Client: The target is a YCII-related domain-containing protein from Actinomycetes. The site mixes charged helices with a loop rich in proline and glutamate. How can a nanobody cover the nonpolar patches while accommodating charges that prefer water?

The target sequence is: MATFAVTYTYSDATTAGRDEHRPRHVEFLKSVFEEGLLVKSGPFGPEEAPGALLIIKGENKVEVETLMNRDPFHQNNLIDQREIRQWNIFFGADQN

The starting nanobody is: QVQLVETGGGLVQPGGSLRLSCAASGFKFAYSHMGWARQVPGKGLEWVSYIGFFGFSYYQDSVKGRFTISRDNAKSTVYLQMNSLKPEDTAVYYCATFRYYGGGRLEMLSWGQGTQVTVSS

This is the structural model for those sequences.
């Protein structure tokens, strides 16, 4: 099972929609975490362009894409750009 | 119905401390960006601090290092610890919900009745 870096880029136009869908978004992430597939996630800080980083486990990119398509933010067109890239851990691989 | 109730204001000497509390109800507190704004006499309303729903905190430059915002999701409460108070901190302080647009841009959505903080000798 490989590790993937998933990044979200947001725009101002989707801010209200993301606020509205945040409870369902968090419930989705919680479910992925409880399945053991979400390692870490969080929004970028306030000085950054708005977005998020998610560290996801999966067999391949297509599996991760299929999983992440279940995100209510994706389903409601609230993500301007989503990138999914396999991430090879050099430091910290033996930590949770 | 959104309700925000501020407490903990009062009169304090320069250099003193106060802790403001904000009891929140009527919305999904744990998923909301919360914060404080103040109405300084003779000036407009200005944001002071906000705390994201993950608990990360941000401050206006004039209060950094002196003020600390925190939240307790189990109690639906936001706090503002104000240390090293100065006369220019004299204001009505409002607990508020915010919409955050990135790049430091905020929209104040709902707020309480406010609590007076007076810093005077």
């Amino acid at each position: 099972m490989a590790t993937f870096a998933v990044t979200y880029t947001y725009s101002d136009a989707t801010t209200a929609g993301r606020d509205e869908h945040r409870p369902r978004h968090v419930e989705f992430l919680k479910s992925v975490f409880e399945e053991g597939l979400l390692v870490k996630s969080g929004p970028f800080g306030p000085e950054e362009a708005p977005g998020a980083l998610l560290i996801i486990k999966g067999e391949n990119k297509v599996e991760v894409e299929t999983l992440m398509n279940r995100d209510p933010f994706h389903q409601n067109n609230l993500i301007d750009q989503r990138e999914i890239r396999q991430w090879n851990i050099f430091f910290g691989a033996d930590q949770n | 119905q959104v309700q925000l109730v501020e407490t903990g204001g009062g009169l304090v000497q320069p250099g003193g401390s106060l802790r403001l509390s904000c009891a929140a109800s009527g919305f999904k507190f744990a998923y909301s960006h919360m914060g404080w704004a103040r109405q300084v006499p003779g000036k407009g309303l200005e944001w002071v601090s906000y705390i994201g729903f993950f608990g990360f905190s941000y401050y206006q430059d004039s209060v950094k290092g002196r003020f600390t915002i925190s939240r307790d999701n189990a109690k639906s409460t936001v706090y503002l610890q104000m240390n090293s108070l100065k006369p220019e901190d004299t204001a009505v302080y409002y607990c508020a919900t915010f919409r955050y647009y990135g790049g430091g841009r905020l929209e104040m959505l709902s707020w309480g009745q406010g609590t007076q903080v007076t810093v005077s000798s």

Consultant: Every structure and binding outcome here is inferred by computation, not measured. Numbering is sequential along each chain, with no antibody scheme.

In the binder's first recognition loop, CDR1, Lys28 and Tyr31 rest on target Pro23. In CDR2, Phe53 meets target Arg22, Phe54 and Phe56 cover target Pro43, and Tyr58 lies against target Pro46. CDR3 also reaches Pro46, while its Arg99 and Arg105 form salt bridges with target Asp19 and Asp12, respectively. Each step mutates the template, the best binder so far.

Client: What does Gly102Arg do in CDR3?

Consultant: It scores below the starting design, which remains the template. Glycine grazes target Pro46 and Pro50, whereas the arginine variant cannot be placed reliably. A positive charge looks attractive near acidic residues, but there may be too little room for it here.

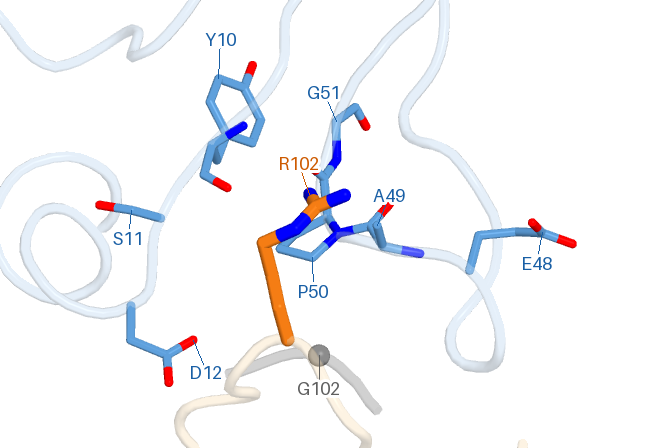
Gly102Arg is overlaid on the earlier pose, with the old residue gray, the new side chain orange and target residues, including Asp12, Glu48 and Pro50, blue. Here and below, any dashes link polar atoms that lie close in one sampled model; the text follows the consensus of the predictions, so the two can differ.

Client: And Tyr31Met in CDR1?

Consultant: That variant is less likely to bind, by the model, so tyrosine stays. Tyr31 lies against target Pro23 and Val26, and methionine yields no dependable pose. A broad, rigid ring probably covers this nonpolar patch better than a flexible chain.

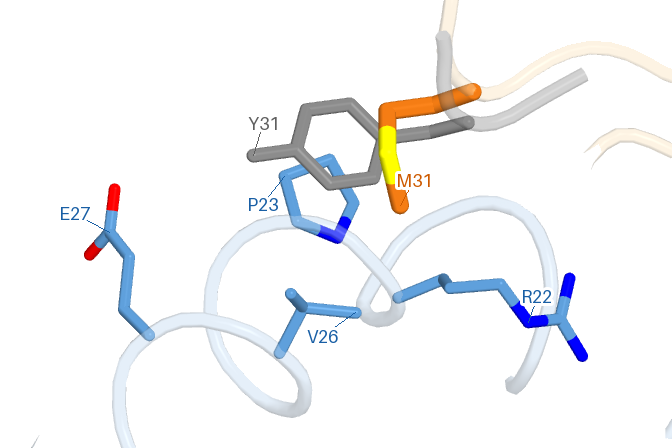
Tyr31Met is shown with target Arg22, Pro23, Val26 and Glu27.

Client: How does Tyr101Thr fare in CDR3?

Consultant: It is predicted to destabilize the complex and is dropped. Tyrosine leans on target Asp12 and Thr15, while with threonine the binding arrangement is uncertain. The short side chain may fail to reach that helix.

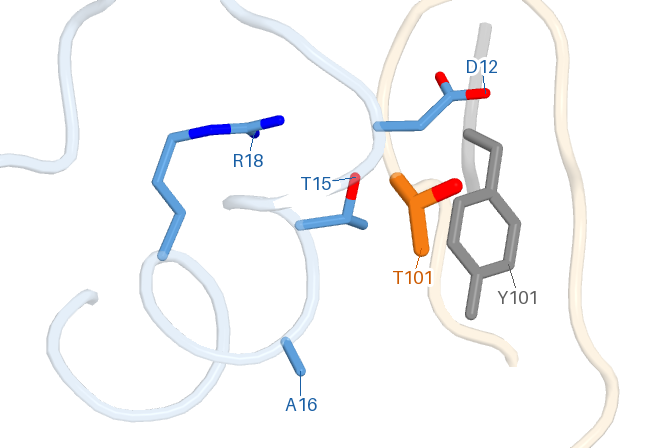
Tyr101Thr is overlaid on the earlier pose beside target Asp12, Thr15, Ala16 and Arg18.

Client: What about its neighbour, with Tyr100Glu?

Consultant: The modelled interface improves, and Glu100 enters the template. Tyrosine packs against target Pro46 and hydrogen-bonds to its backbone; glutamate keeps only the packing. That bond appears dispensable, though the contacts do not explain the gain.

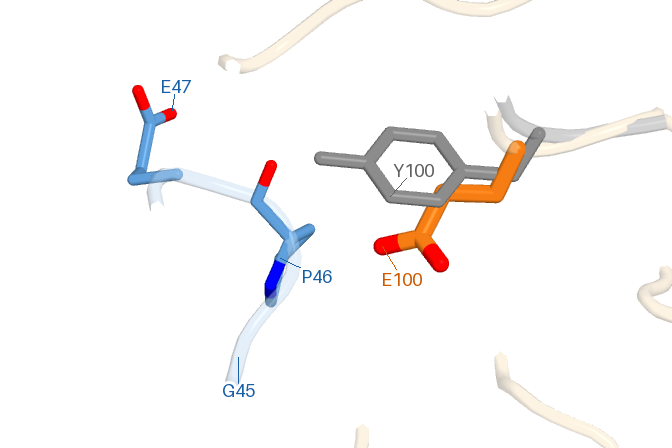
Tyr100Glu is shown with target Gly45, Pro46 and Glu47.

Client: What follows from reversing a CDR1 charge with Lys28Asp?

Consultant: This design scores above the template and replaces it. Lysine rests on target Pro23, which aspartate only brushes. Since contact shrinks, the benefit might come from altered charge or loop shape.

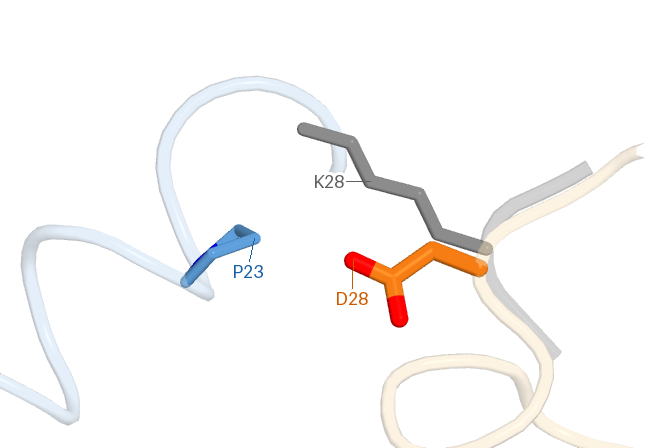
Lys28Asp is shown beside target Pro23.

Client: And Gly52Leu in CDR2?

Consultant: It is predicted to stabilize the complex, so Leu52 is carried forward. Neither residue makes sustained contact with the target. Leucine may steady the loop that presents binder Phe53 and Phe54, but that is an inference.

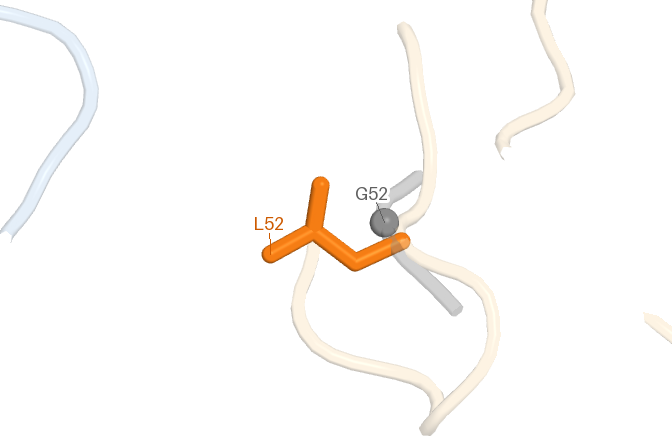
Gly52Leu is shown with no target residue near enough to draw.

Client: Returning to position 100, what does Glu100Val do?

Consultant: The binder becomes more likely to bind, by the model, and valine joins the template. Glutamate packs against target Pro46, whereas valine just skims it and Thr15. The backbone of binder Gly102 gains a hydrogen bond to target Asp12, while binder Gly103 loses a backbone bond with target Glu48. Removing negative charge beside an acidic loop plausibly helps.

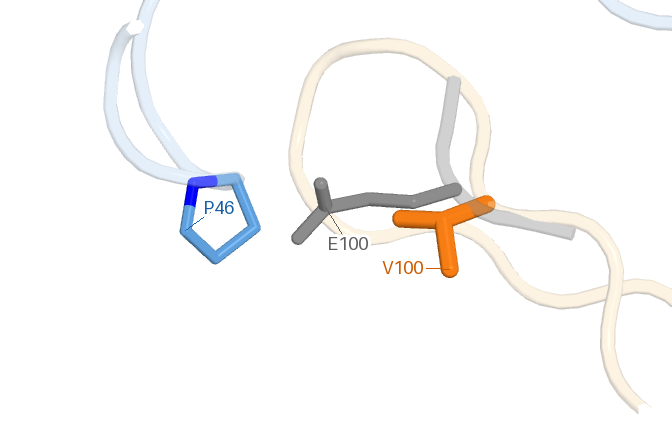
Glu100Val is shown beside target Pro46.

Client: What happens with Asp28Asn?

Consultant: It scores about level with the template, which keeps Asp28. Both side chains make only glancing contact with target Pro23, suggesting that the negative charge itself matters little here.

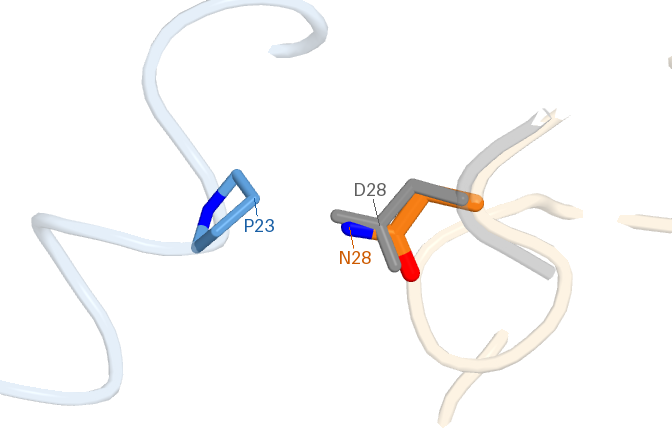
Asp28Asn is shown beside target Pro23.

Client: And Val100Asp?

Consultant: The modelled interface deteriorates, so valine remains. Both residues lightly touch target Thr15 and Pro46. The bond from binder Gly103 to target Glu48 returns, and that from binder Gly102 to target Asp12 disappears. A short carboxylate is probably a poor neighbour for proline in an acidic loop.

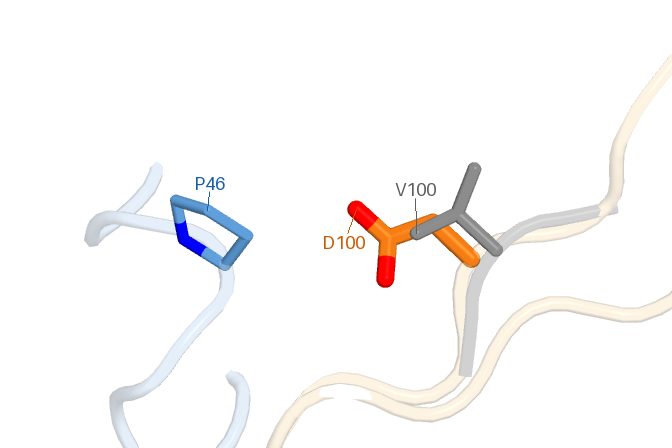
Val100Asp is shown beside target Pro46.

Client: How about an uncharged polar residue, with Val100Ser?

Consultant: It scores far below the template and is discarded. Valine's faint contacts with target Thr15 and Pro46 give way to a complex with no trustworthy pose. Charge therefore cannot be the whole story at this position. Nonpolar bulk may help shape CDR3, although the tyrosine result suggests that size alone is insufficient.

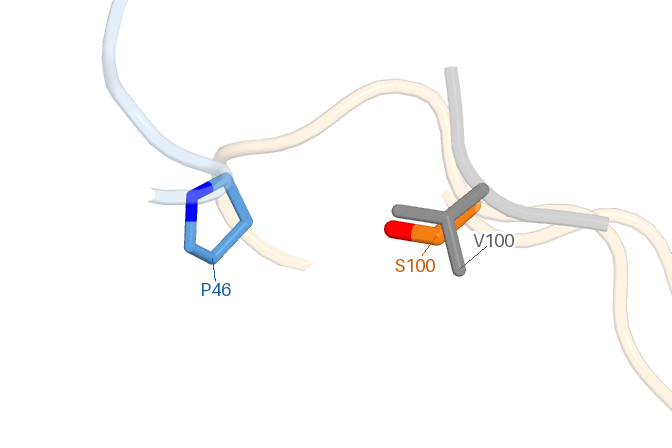
Val100Ser is overlaid on the earlier pose beside target Pro46.

Client: What does Tyr101Met give?

Consultant: A design less likely to bind, by the model, so Tyr101 stays. Methionine still meets target Asp12 and Thr15. Binder Val100 settles onto target Pro46 and the backbone bond to target Glu48 returns, while the one to Asp12 goes. Taken with threonine, this suggests that tyrosine's ring or hydroxyl supplies something beyond simple reach.

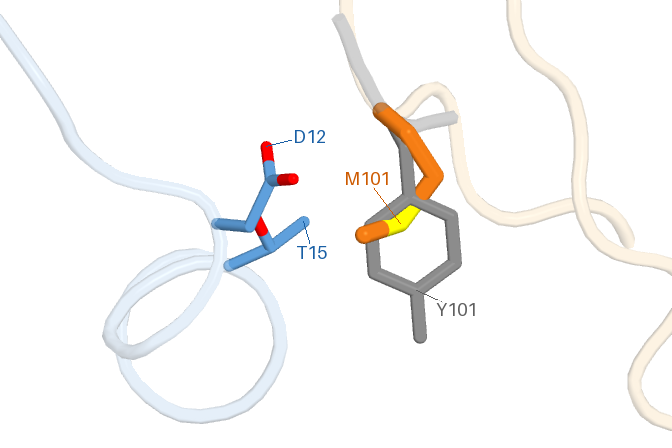
Tyr101Met is shown with target Asp12 and Thr15.

Client: Suppose Phe53Trp in CDR2 comes together with Arg99Glu in CDR3?

Consultant: The pair is predicted to destabilize the complex, and neither is kept. Tryptophan covers target Arg22 and Val26 as phenylalanine does. Glu99 retains target Thr15 but loses Ala16, and puts a like charge near Asp19 where arginine has a salt bridge. The surrounding CDR3 contacts shift as in the previous step. Repulsion is the likeliest cause, but neither mutation is assessed alone.

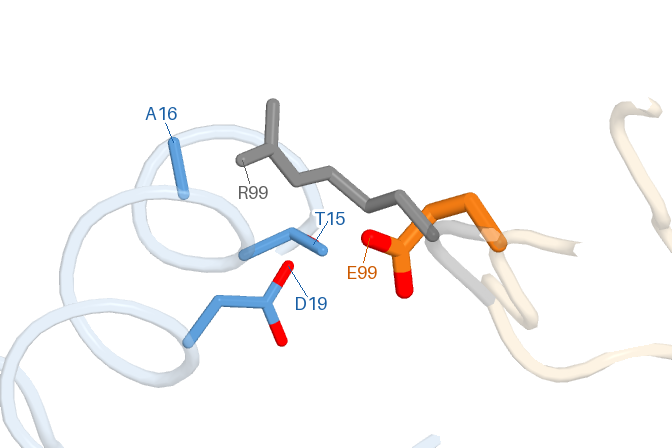
Arg99Glu is shown with target Thr15, Ala16 and Asp19.

Client: What if a side chain is removed, with Asp28Gly?

Consultant: Predicted binding is essentially unchanged, and the template keeps aspartate. Its slight contact with target Pro23 vanishes with glycine, so that contact seems to contribute little. The earlier gain here may owe more to removing lysine than to adding aspartate.

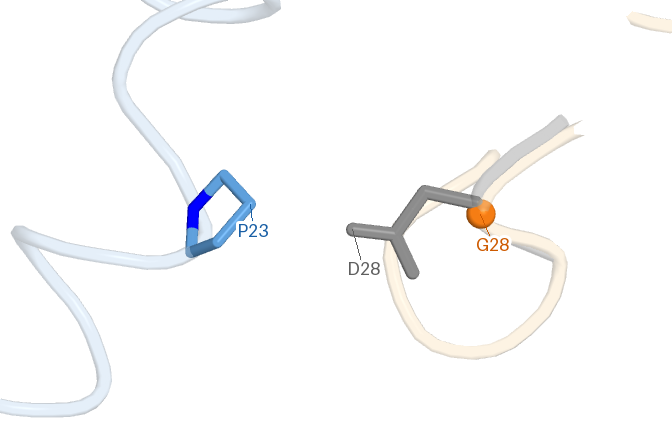
Asp28Gly is shown beside target Pro23.

Client: And Glu107Ser in CDR3?

Consultant: It scores about the same, so Glu107 remains. Neither residue steadily engages the target. Elsewhere, binder Tyr50 gains packing against target Pro46, and CDR3 again trades its backbone bond to target Asp12 for one to Glu48. That trade thus need not carry a penalty, which cautions against blaming it for earlier losses.

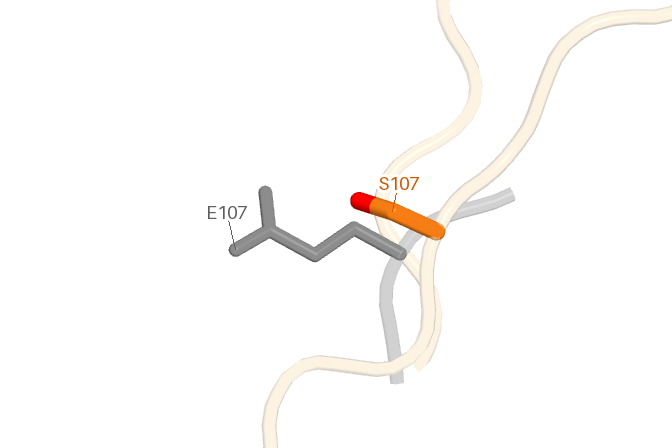
Glu107Ser is shown with no target residue near enough to draw.

Client: What comes of combining Val100Ile and Gly103Arg?

Consultant: The modelled interface improves, and both enter the template. Isoleucine packs against target Pro46, which valine only skims. Arg103 keeps glycine's backbone bond with Pro46, adds one with target Glu48 and rests on target Ala49. Binder Tyr50 also meets Pro46, while binder Gly102 loses its bond to target Asp12. Fuller coverage of the target loop may explain the gain, but neither mutation can take sole credit, and Arg103 shows no salt bridge.

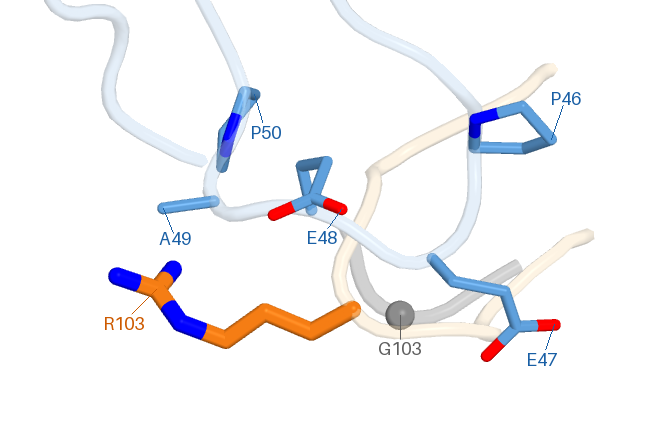
Gly103Arg is shown with the target loop from Pro46 to Pro50.

Client: What does Gly102Gln do beside them?

Consultant: It makes the design far less likely to bind, by the model, and glycine stays. Glycine brushes target Pro46, Glu48 and Pro50. Glutamine packs against Pro50 and bonds through its backbone to target Asp12, while binder His33 gains packing and a hydrogen bond with target Arg22. However, Pro46 loses its packing with binder Tyr50 and Ile100 and its backbone bond with binder Arg103. As with arginine at 102, a side chain may disturb the fit of CDR3.

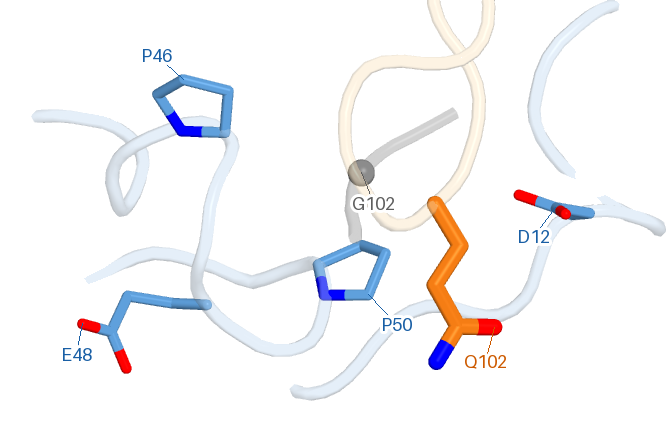
Gly102Gln is shown with target Asp12, Pro46, Glu48 and Pro50.

Client: Which design comes out best overall?

Consultant: The template carrying Lys28Asp, Gly52Leu, Tyr100Ile and Gly103Arg relative to the start. It scores far above the starting design, and its interface is predicted with confidence.

Its sequence is: QVQLVETGGGLVQPGGSLRLSCAASGFDFAYSHMGWARQVPGKGLEWVSYILFFGFSYYQDSVKGRFTISRDNAKSTVYLQMNSLKPEDTAVYYCATFRIYGRGRLEMLSWGQGTQVTVSS

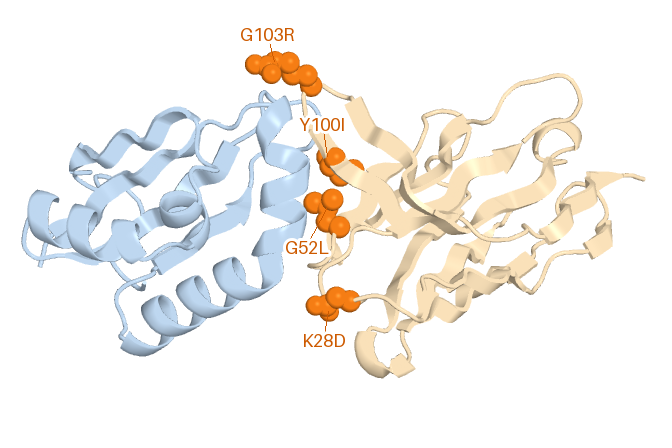
The whole final complex shows the target in pale blue, the binder in pale orange and the side chains that differ from the start as orange spheres.

Client: So what does this target want from a binder?

Consultant: Along the helices, the predictions favor aromatic rings and complementary charges. Binder Tyr31 covers target Arg22, Pro23 and Val26 and makes a backbone hydrogen bond to Arg22. Binder Phe53 shares Arg22 and Val26, while binder Tyr101 lies on target Asp12 and Thr15. The binder's Arg99 and Arg105 pair with target Asp19 and Asp12.

On the strand and loop, they favor nonpolar packing and backbone pairing. Binder Phe54 covers target Pro43, and binder Tyr50, Tyr58 and Ile100 surround target Pro46. The backbones of binder Arg103 and Gly104 bond to that of Pro46, with Arg103 also reaching target Glu48. Several of these roles rest on modelled contacts alone, without a mutation to probe them.

The predictions also favor keeping glycine at binder position 102, leucine at 52 and a branched hydrophobic residue at 100, while aspartate, asparagine and glycine serve about equally at 28. They argue against long side chains at 102, small polar ones at 100, giving up the tyrosines at 31 and 101, and probably an acidic residue facing target Asp19.